# A Nanobody on a DUF5655 Domain-Containing Protein: Edits at a Basic, Aromatic Surface

The target is a bacterial DUF5655 domain-containing protein, and the binder is a nanobody (VHH). Residues are numbered sequentially along each chain, not by an antibody scheme.

Target sequence: MPTASNKMIGDFSGKPASAAMYTAIESYVMSLGAVTKHLTAQVSFSVNRKFLWVWAYEKTADGTLFLNVRLDRSMEDPHFHRVDQVSANRWNHHVVVKTMEAAESGWLRDLIRAGHEFAAQ

Starting nanobody: QVQLQESGGGLVQAGGSLRLSCAASGSVSSINVYGWYRQAPGKLRELVAAIIWNGLTNYADSVKGRFTISRDNAKNTVYLQMNSLKAEDTAVYYCNADYVPDDDSYEYWGQGTQVTVSS

A model of the two together, with the target as the first chain:
């Protein structure tokens, strides 16, 4: 039983740009307080429930990072590559992050904060 | 559940072209990335090409300029157009699909299709 998925370890190892973007996102998420990090096939974060998932794929180029932010409402924004309703009151909002500027952007931070507020309820 | 079925493999002369297809069925809306891998006898499986649902692609250096990955969303089908084929391209080609990871697994594999390039 790995402490982290072998797949997740492989997906980040040779991807220094993706890892740097992940580190910037993790730093912000952990600053919001009461956050627990989970390491499975992807990295996820929870308060009373999970709200943010972060991963890369082995086959995508370095500097590509995937996020899902769960909210109790759906949002429309050109940044989302996909929005899925996963239950009656839960929506997943998927973002592809491709630059450090995007990883540190106010827009992404506002989205993550909204997920954190949802997860703290 | 996703099922992937490759087709289009066969015997082709060096310098020729071949187009592989990968038809996806089942819960296909969850797929974020399709890929083609290949494995020649006695060698490790290697990535050939990948395409994200938004159209971004990634290619192995050995196939850049010769192979093109594309997709037809209406048919849930991914293609690998292989031009200027070389003997070194001889391998079993596998379609692969990644969905959003969960705690257990995030990928599906096809059964493979043989491509043989004769000199």
């Amino acid at each position: 039983m790995p402490t982290a998925s072998n797949k997740m370890i492989g997906d980040f190892s040779g991807k220094p740009a993706s890892a740097a973007m992940y580190t910037a996102i993790e730093s912000y998420v952990m600053s919001l307080g009461a956050v627990t990090k989970h390491l499975t096939a992807q990295v996820s974060f929870s308060v009373n429930r999970k709200f943010l998932w972060v991963w890369a794929y082995e086959k995508t180029a370095d500097g590509t990072l995937f996020l899902n932010v769960r909210l109790d409402r759906s949002m429309e924004d050109p940044h989302f590559h996909r929005v899925d309703q996963v239950s009656a009151n839960r929506w997943n909002h998927h973002v592809v992050v491709k630059t450090m500027e995007a990883a540190e952007s106010g827009w992404l931070r506002d989205l993550i904060r909204a997920g954190h507020e949802f997860a703290a309820q | 559940q996703v099922q992937l079925q490759e087709s289009g493999g066969g015997l082709v002369q060096a310098g020729g072209s071949l187009r592989l297809s990968c038809a996806a069925s089942g819960s296909v809306s969850s797929i974020n990335v399709y890929g083609w891998y290949r494995q020649a006898p006695g060698k490790l499986r290697e990535l050939v090409a990948a395409i994200i649902w938004n159209g971004l692609t990634n290619y192995a250096d050995s196939v850049k300029g010769r192979f093109t990955i594309s997709r037809d969303n209406a048919k849930n089908t991914v293609y690998l157009q292989m031009n200027s084929l070389k003997a070194e391209d001889t391998a079993v080609y596998y379609c692969n699909a990644d969905y959003v990871p969960d705690d257990d697994s995030y990928e599906y594999w096809g059964q493979g299709t043989q491509v043989t390039v004769s000199s």

The structures and rankings here are computed; no experiment stands behind them.

The site combines loops, strands and part of a helix. The target offers many positive side chains (Lys7, Lys50, Lys59, Arg70, Arg82, Lys98), aromatic ones (Trp53, Trp55, Tyr57, Phe66) and one notable acid, Asp11. In the starting model, the nanobody met Tyr57 and Lys59 with all three of its binding loops, CDR1, CDR2 and CDR3. Each variant below was compared with the incumbent, the best design up to that point.

## Asp98Leu

This variant changed one CDR3 residue, Asp98, to leucine, and it ranked far lower than the starting design. The aspartate had packed on the target's Tyr57 and formed a salt bridge with its Lys59. The leucine variant gave no reliable pose, so its own contacts cannot be read. A likely reason is that leucine has no charge to pair with the lysine. The incumbent stayed unchanged.

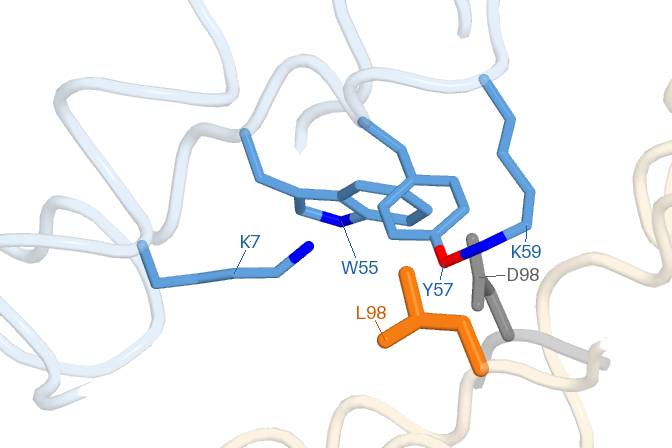
Asp98Leu, with the old side chain in gray, the new one in orange and target residues Lys7, Trp55, Tyr57 and Lys59 in blue. Only one of the repeated predictions is pictured each time, with dashes for its possible hydrogen bonds; the discussion ignores those that don't recur across predictions.

## Ser29Thr, Tyr34Arg and Asp98Gln

Two CDR1 edits joined a second substitution at position 98, and the modelled interface deteriorated badly. Ser29 had only brushed the target's Arg82, and Tyr34 its Lys59, whereas Asp98 held the salt bridge to Lys59. Glutamine is polar but uncharged, so it could not have kept that bridge, and Arg34 would have added positive charge near the same lysine. The model was again unreliable, and the three effects cannot be separated. The starting design remained the incumbent.

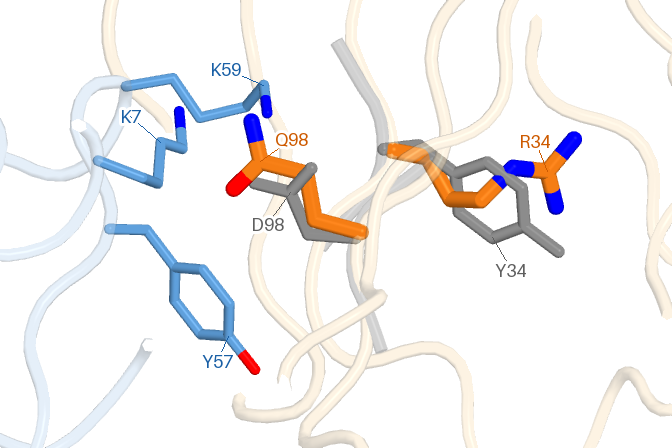
Tyr34Arg and Asp98Gln, laid onto the earlier design's pose, near target residues Lys7, Tyr57 and Lys59.

## Ala50Arg

In CDR2, Ala50 became arginine, and the variant ranked far worse. The small alanine had packed against the target's Lys59. Arginine is much larger and carries the same charge as that lysine, so crowding and repulsion are the probable causes, although the uncertain model shows neither directly. The edit was not kept.

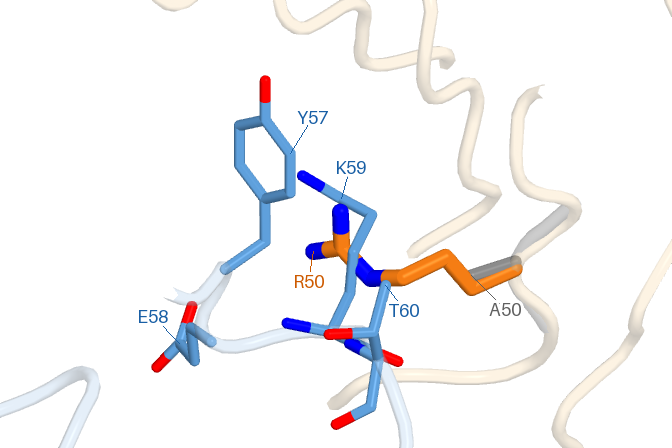
Ala50Arg, laid onto the earlier design's pose, near target residues Tyr57, Glu58, Lys59 and Thr60.

## Gly35Ala

This edit added a single methyl group at the end of CDR1. The variant ranked lower, a plain loss but not one of the largest. Gly35 had made only marginal contact with the target's Lys59, and the new pose was too uncertain to interpret. The contacts do not explain the result. Glycine was retained.

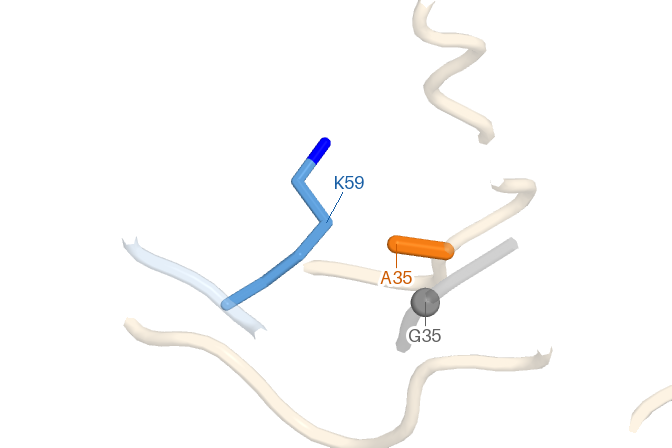
Gly35Ala beside the target's Lys59.

## Asn58Phe and Asp103Tyr

One edit fell in CDR2 and the other in CDR3; together they sent the variant far down the ranking. Asn58 had used its side chain to hydrogen-bond the backbone of the target's Lys59, and it also packed on Ala61. Asp103 had touched Thr40 and Ala41 only lightly. Phenylalanine cannot supply the lost side-chain hydrogen bond, which may have contributed, but the pair was not tested apart and the pose was unreliable. Neither edit was carried forward.

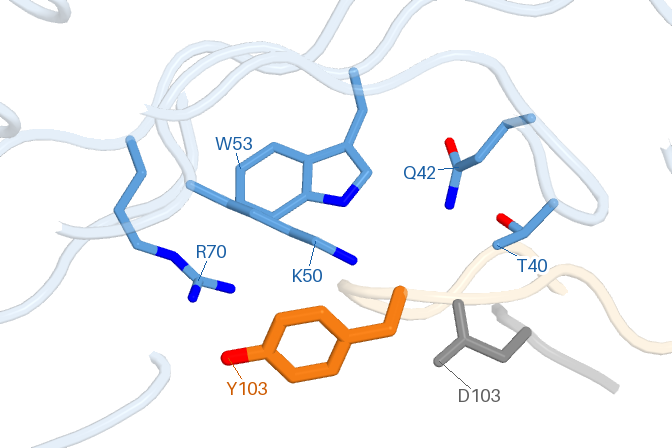
Asp103Tyr, laid onto the earlier design's pose, near target residues Thr40, Gln42, Lys50, Trp53 and Arg70.

## Val100Trp and Ser105Arg

Both edits lay in CDR3, and with them the variant ranked better, becoming the new incumbent. Val100 had packed on the target's Trp55 and His94; Trp100 packed on Gln42, Trp55, Ala56 and Tyr57. Ser105 had made no lasting contact, whereas Arg105 formed a salt bridge with Asp11 and a side-chain hydrogen bond to the backbone of Ala41.

The pose also shifted. The nanobody's Asp102 gained a salt bridge with the target's Arg70, while Asn32 lost its hydrogen bond to Arg82. Added aromatic surface and a new charge pair plausibly helped, but their shares are unknown.

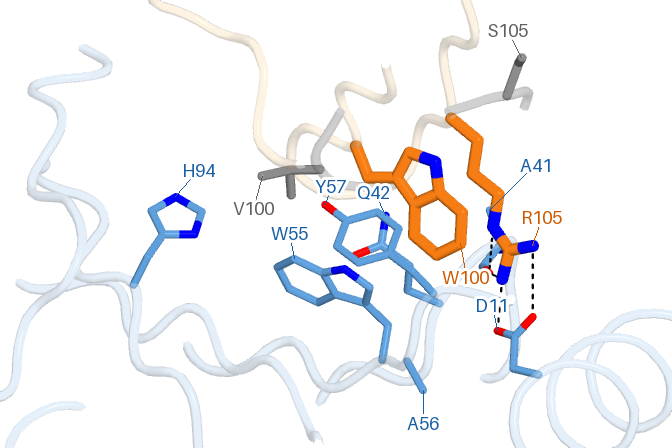
Val100Trp and Ser105Arg, near target residues Asp11, Ala41, Gln42, Trp55, Ala56, Tyr57 and His94.

## Asp103Thr and Arg105Trp

This CDR3 pair ranked far worse than the incumbent. In the shifted pose, Asp103 had formed a salt bridge with the target's Lys50 and a hydrogen bond to Trp53, while Arg105 paired with Asp11. Neither threonine nor tryptophan carries a charge, so both salt bridges would be lost, a reasonable explanation for the drop. No trustworthy pose emerged to confirm it, and the incumbent held.

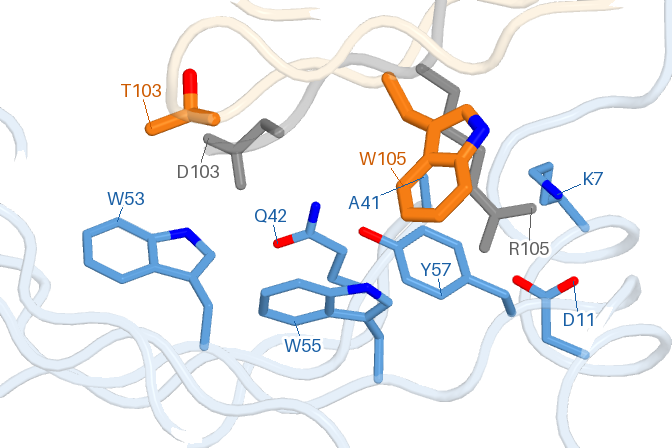
Asp103Thr and Arg105Trp, near target residues Lys7, Asp11, Ala41, Gln42, Trp53, Trp55 and Tyr57.

## Asn32Ile and Asp103Pro

With one edit in CDR1 and one in CDR3, the modelled interface deteriorated sharply. Asn32 had hydrogen-bonded to and packed on the target's Tyr57; Asp103 still bridged Lys50. Isoleucine cannot hydrogen-bond through its side chain, and proline cannot replace the aspartate's charge. Lost polar contacts may therefore account for the result, though the model was too uncertain to divide the blame. Both edits were dropped.

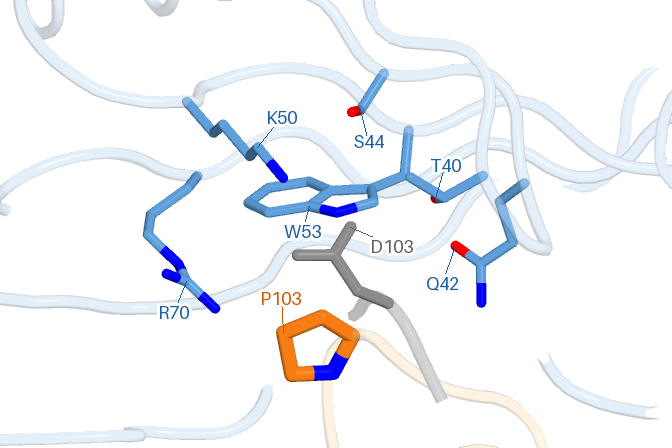
Asp103Pro, near target residues Thr40, Gln42, Ser44, Lys50, Trp53 and Arg70.

## Val33Phe and Asp98Phe

Phenylalanine entered CDR1 and CDR3 together, and the variant ranked far lower. Val33 had packed on the target's Tyr57 and Lys59, beside the Asp98 salt bridge to the same lysine. Phenylalanine at 98 offers an aromatic ring but no negative charge, a probable handicap here. The effect of Val33Phe cannot be isolated, and the pose was not dependable. The incumbent was unchanged.

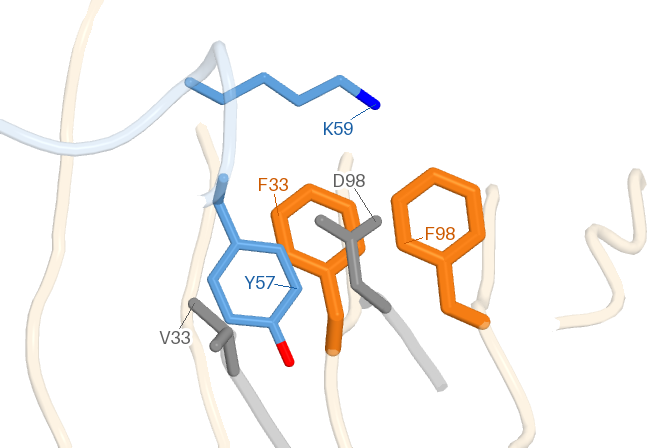
Val33Phe and Asp98Phe, near target residues Tyr57 and Lys59.

## Asn32Asp

This single CDR1 edit ranked far better and became the incumbent. Asn32 had contacted only the target's Tyr57. Asp32 kept that hydrogen bond and packing, added a hydrogen bond to His81 and packing on Phe66, and formed a salt bridge with Arg82. Asparagine and aspartate are similar in size, so the negative charge beside Arg82 is the likeliest source of the gain. It came even though Arg105 lost its modelled contacts with Asp11 and the Ala41 backbone.

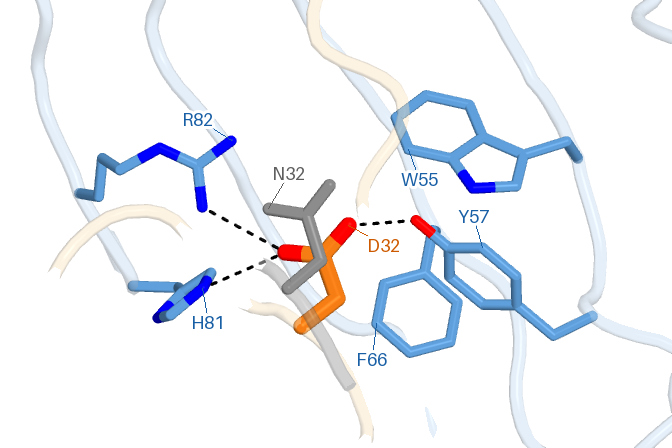
Asn32Asp, near target residues Trp55, Tyr57, Phe66, His81 and Arg82.

## Ile31Thr and Ile52Trp

This pair, in CDR1 and CDR2, ranked far worse. Ile31 had grazed the target's His81; Thr31 made a backbone hydrogen bond to Arg82. Ile52 had touched Thr60, Thr64 and Phe66 lightly, and Trp52 packed on Tyr57, Lys59, Thr60 and Phe66. Elsewhere, however, Val33 lost its packing on Tyr57 and Thr60, and Asn58 lost its hydrogen bond to the Lys59 backbone. The bulky tryptophan may have displaced these neighbours. Neither edit was adopted.

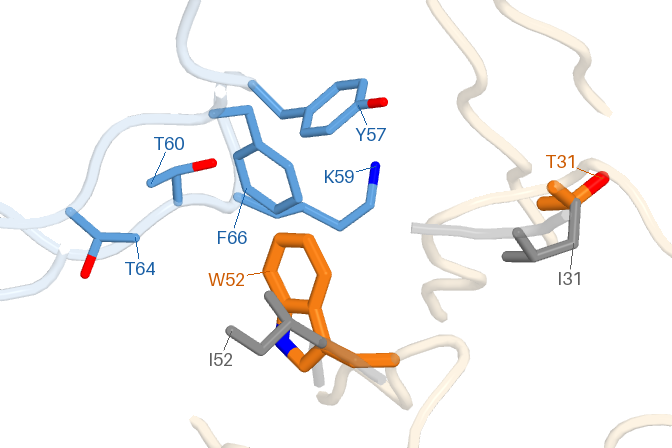
Ile31Thr and Ile52Trp, near target residues Tyr57, Lys59, Thr60, Thr64 and Phe66.

## Asp32Ile and Leu56Tyr

Here the new CDR1 aspartate was replaced alongside a CDR2 edit, and the variant fell far below the incumbent. Ile32 still packed on the target's Tyr57 and Phe66 but lost the hydrogen bonds and the salt bridge with Arg82. Tyr56 gained packing on Val96 and Lys98, where Leu56 had barely touched Thr64. The missing charge at 32 fits the decline, though the edits were not separated. Asp32 and Leu56 stayed.

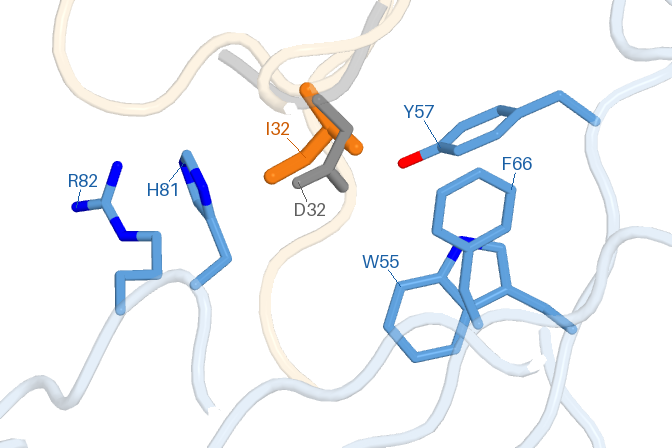
Asp32Ile, near target residues Trp55, Tyr57, Phe66, His81 and Arg82.

## Tyr99Lys and Trp100Ala

Two neighbouring CDR3 residues changed, and the variant ranked better, so both edits were carried forward. Residue 99 contacted the target only marginally before and after. Trp100 had packed on Ala41, Gln42, Trp55 and Tyr57; Ala100 kept only the Trp55 packing and made a backbone hydrogen bond to Gln42. Meanwhile, Asp102 gained a hydrogen bond to Asn92 and Asp103 one to Thr40. These polar contacts may have offset the lost aromatic packing, but neither edit can be credited alone.

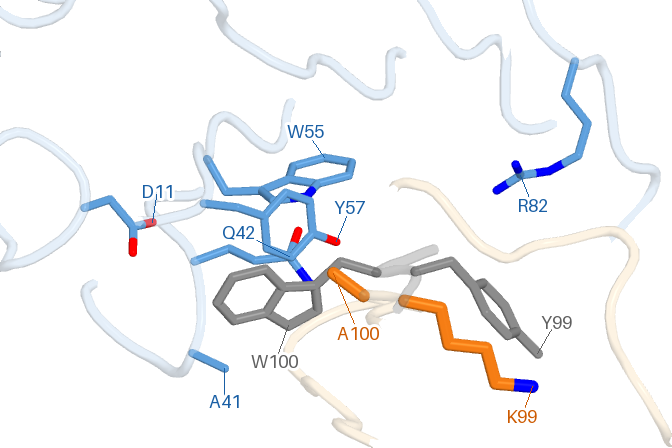
Tyr99Lys and Trp100Ala, near target residues Asp11, Ala41, Gln42, Trp55, Tyr57 and Arg82.

## Asp32Trp and Asp103Asn

One acid in CDR1 and one in CDR3 were replaced, and the modelled interface deteriorated severely. Trp32 packed widely, on the target's Trp55, Tyr57, Phe66, His81 and His94, but the Arg82 salt bridge was gone. Asn103 made no lasting contact, where Asp103 had bridged Lys50 and hydrogen-bonded to Thr40 and Trp53. More aromatic contact apparently did not make up for the lost charge pairs. The incumbent survived.

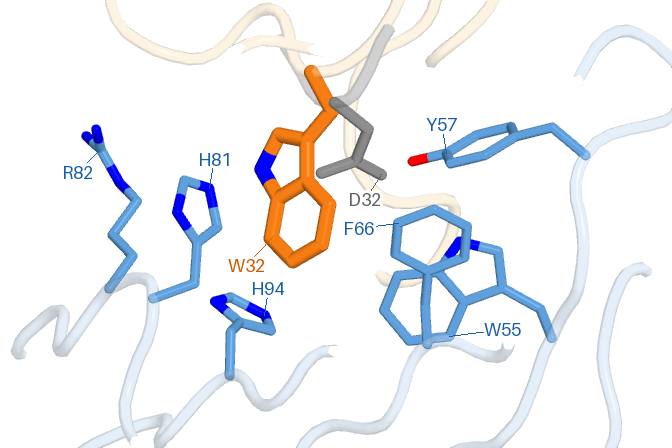
Asp32Trp, near target residues Trp55, Tyr57, Phe66, His81, Arg82 and His94.

## Ser30Asp and Asp32Met

These CDR1 edits moved the acid two positions along the chain, and the variant ranked far worse. Met32 packed on the target's Tyr57, Phe66 and His81 without any salt bridge. Asp30 remained only marginally in contact with Arg82, as Ser30 had been, so it did not take over the role of Asp32. That failure to restore the charge pair probably mattered. Neither edit was retained.

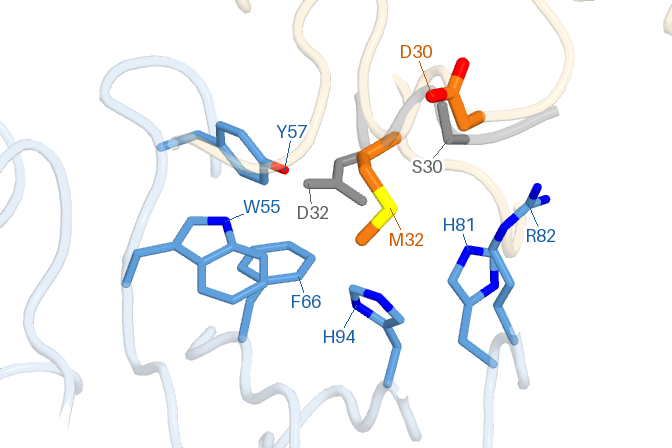
Ser30Asp and Asp32Met, near target residues Trp55, Tyr57, Phe66, His81, Arg82 and His94.

## Asn54Asp, Asp98Glu and Pro101Tyr

One CDR2 edit and two in CDR3 came together, and the variant ranked better, replacing the incumbent. Asn54 had barely reached the target's Lys98, while Asp54 formed a salt bridge with it. Glu98 kept the packing on Tyr57 and the bridge to Lys59, and added one to Lys7. Tyr101 packed on Val86, where Pro101 had only skimmed Gln42. Additional negative charge facing lysines is a plausible cause, but the three contributions remain unresolved.

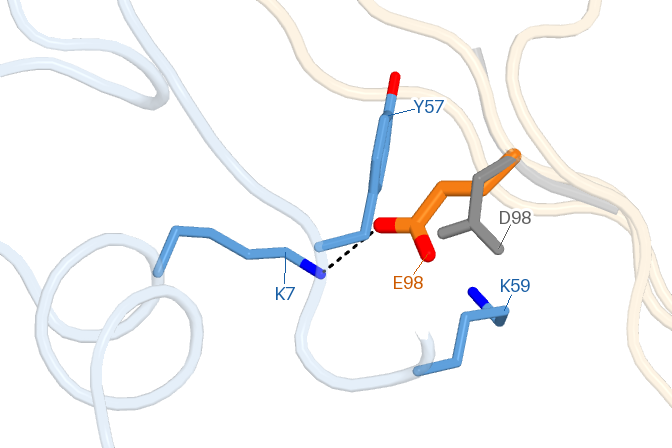
Asp98Glu, near target residues Lys7, Tyr57 and Lys59.

## The Best Design

This last variant was the best overall and ranked far better than the starting nanobody. It differs from the start by Asn32Asp, Asn54Asp, Asp98Glu, Tyr99Lys, Val100Ala, Pro101Tyr and Ser105Arg.

Final nanobody: QVQLQESGGGLVQAGGSLRLSCAASGSVSSIDVYGWYRQAPGKLRELVAAIIWDGLTNYADSVKGRFTISRDNAKNTVYLQMNSLKAEDTAVYYCNAEKAYDDDRYEYWGQGTQVTVSS

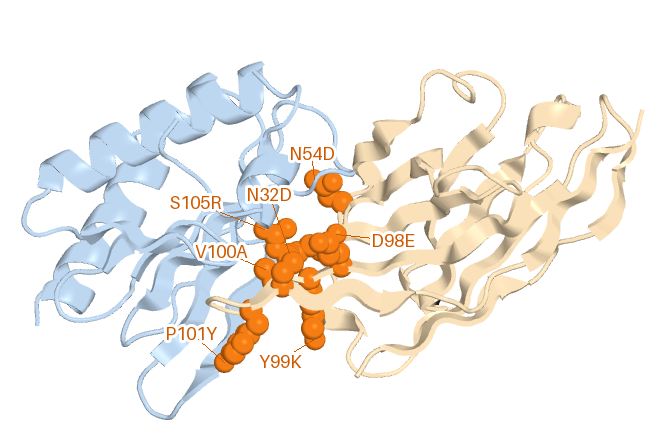
The whole final complex, with the target in pale blue, the nanobody in pale orange and the side chains that differ from the start as orange spheres.

## What This Target Wants from a Binder

The predictions favor acids placed opposite the target's basic residues. The clearest case is position 32: aspartate, tested alone, brought a large gain with a salt bridge to Arg82, while variants with isoleucine, tryptophan or methionine there all ranked far worse, albeit alongside other edits. Position 98 also favors an acid near Lys59. Leucine failed there on its own, glutamine and phenylalanine failed in combinations, and glutamate appeared in a successful trio.

Aspartate at 103, facing Lys50, is worth keeping, though each of its replacements came with another edit. Aspartate at 54, facing Lys98, and tyrosine at 101, on Val86, are promising but were not tested singly. Arginine at 105 suits the exception, the target's acidic Asp11; its support also comes from paired edits.

Near Lys59, the predictions favor small residues at 35 and 50: alanine at 35 and arginine at 50 each lost ground alone. Asparagine at 58 merits keeping for its hydrogen bond to the Lys59 backbone, with the caution that its replacement was tested only in a pair. Position 100 is more tolerant, since both tryptophan and alanine appeared in improved variants. Above all, the predictions advise against giving up a salt bridge for greasy or aromatic bulk, even when that bulk packs broadly.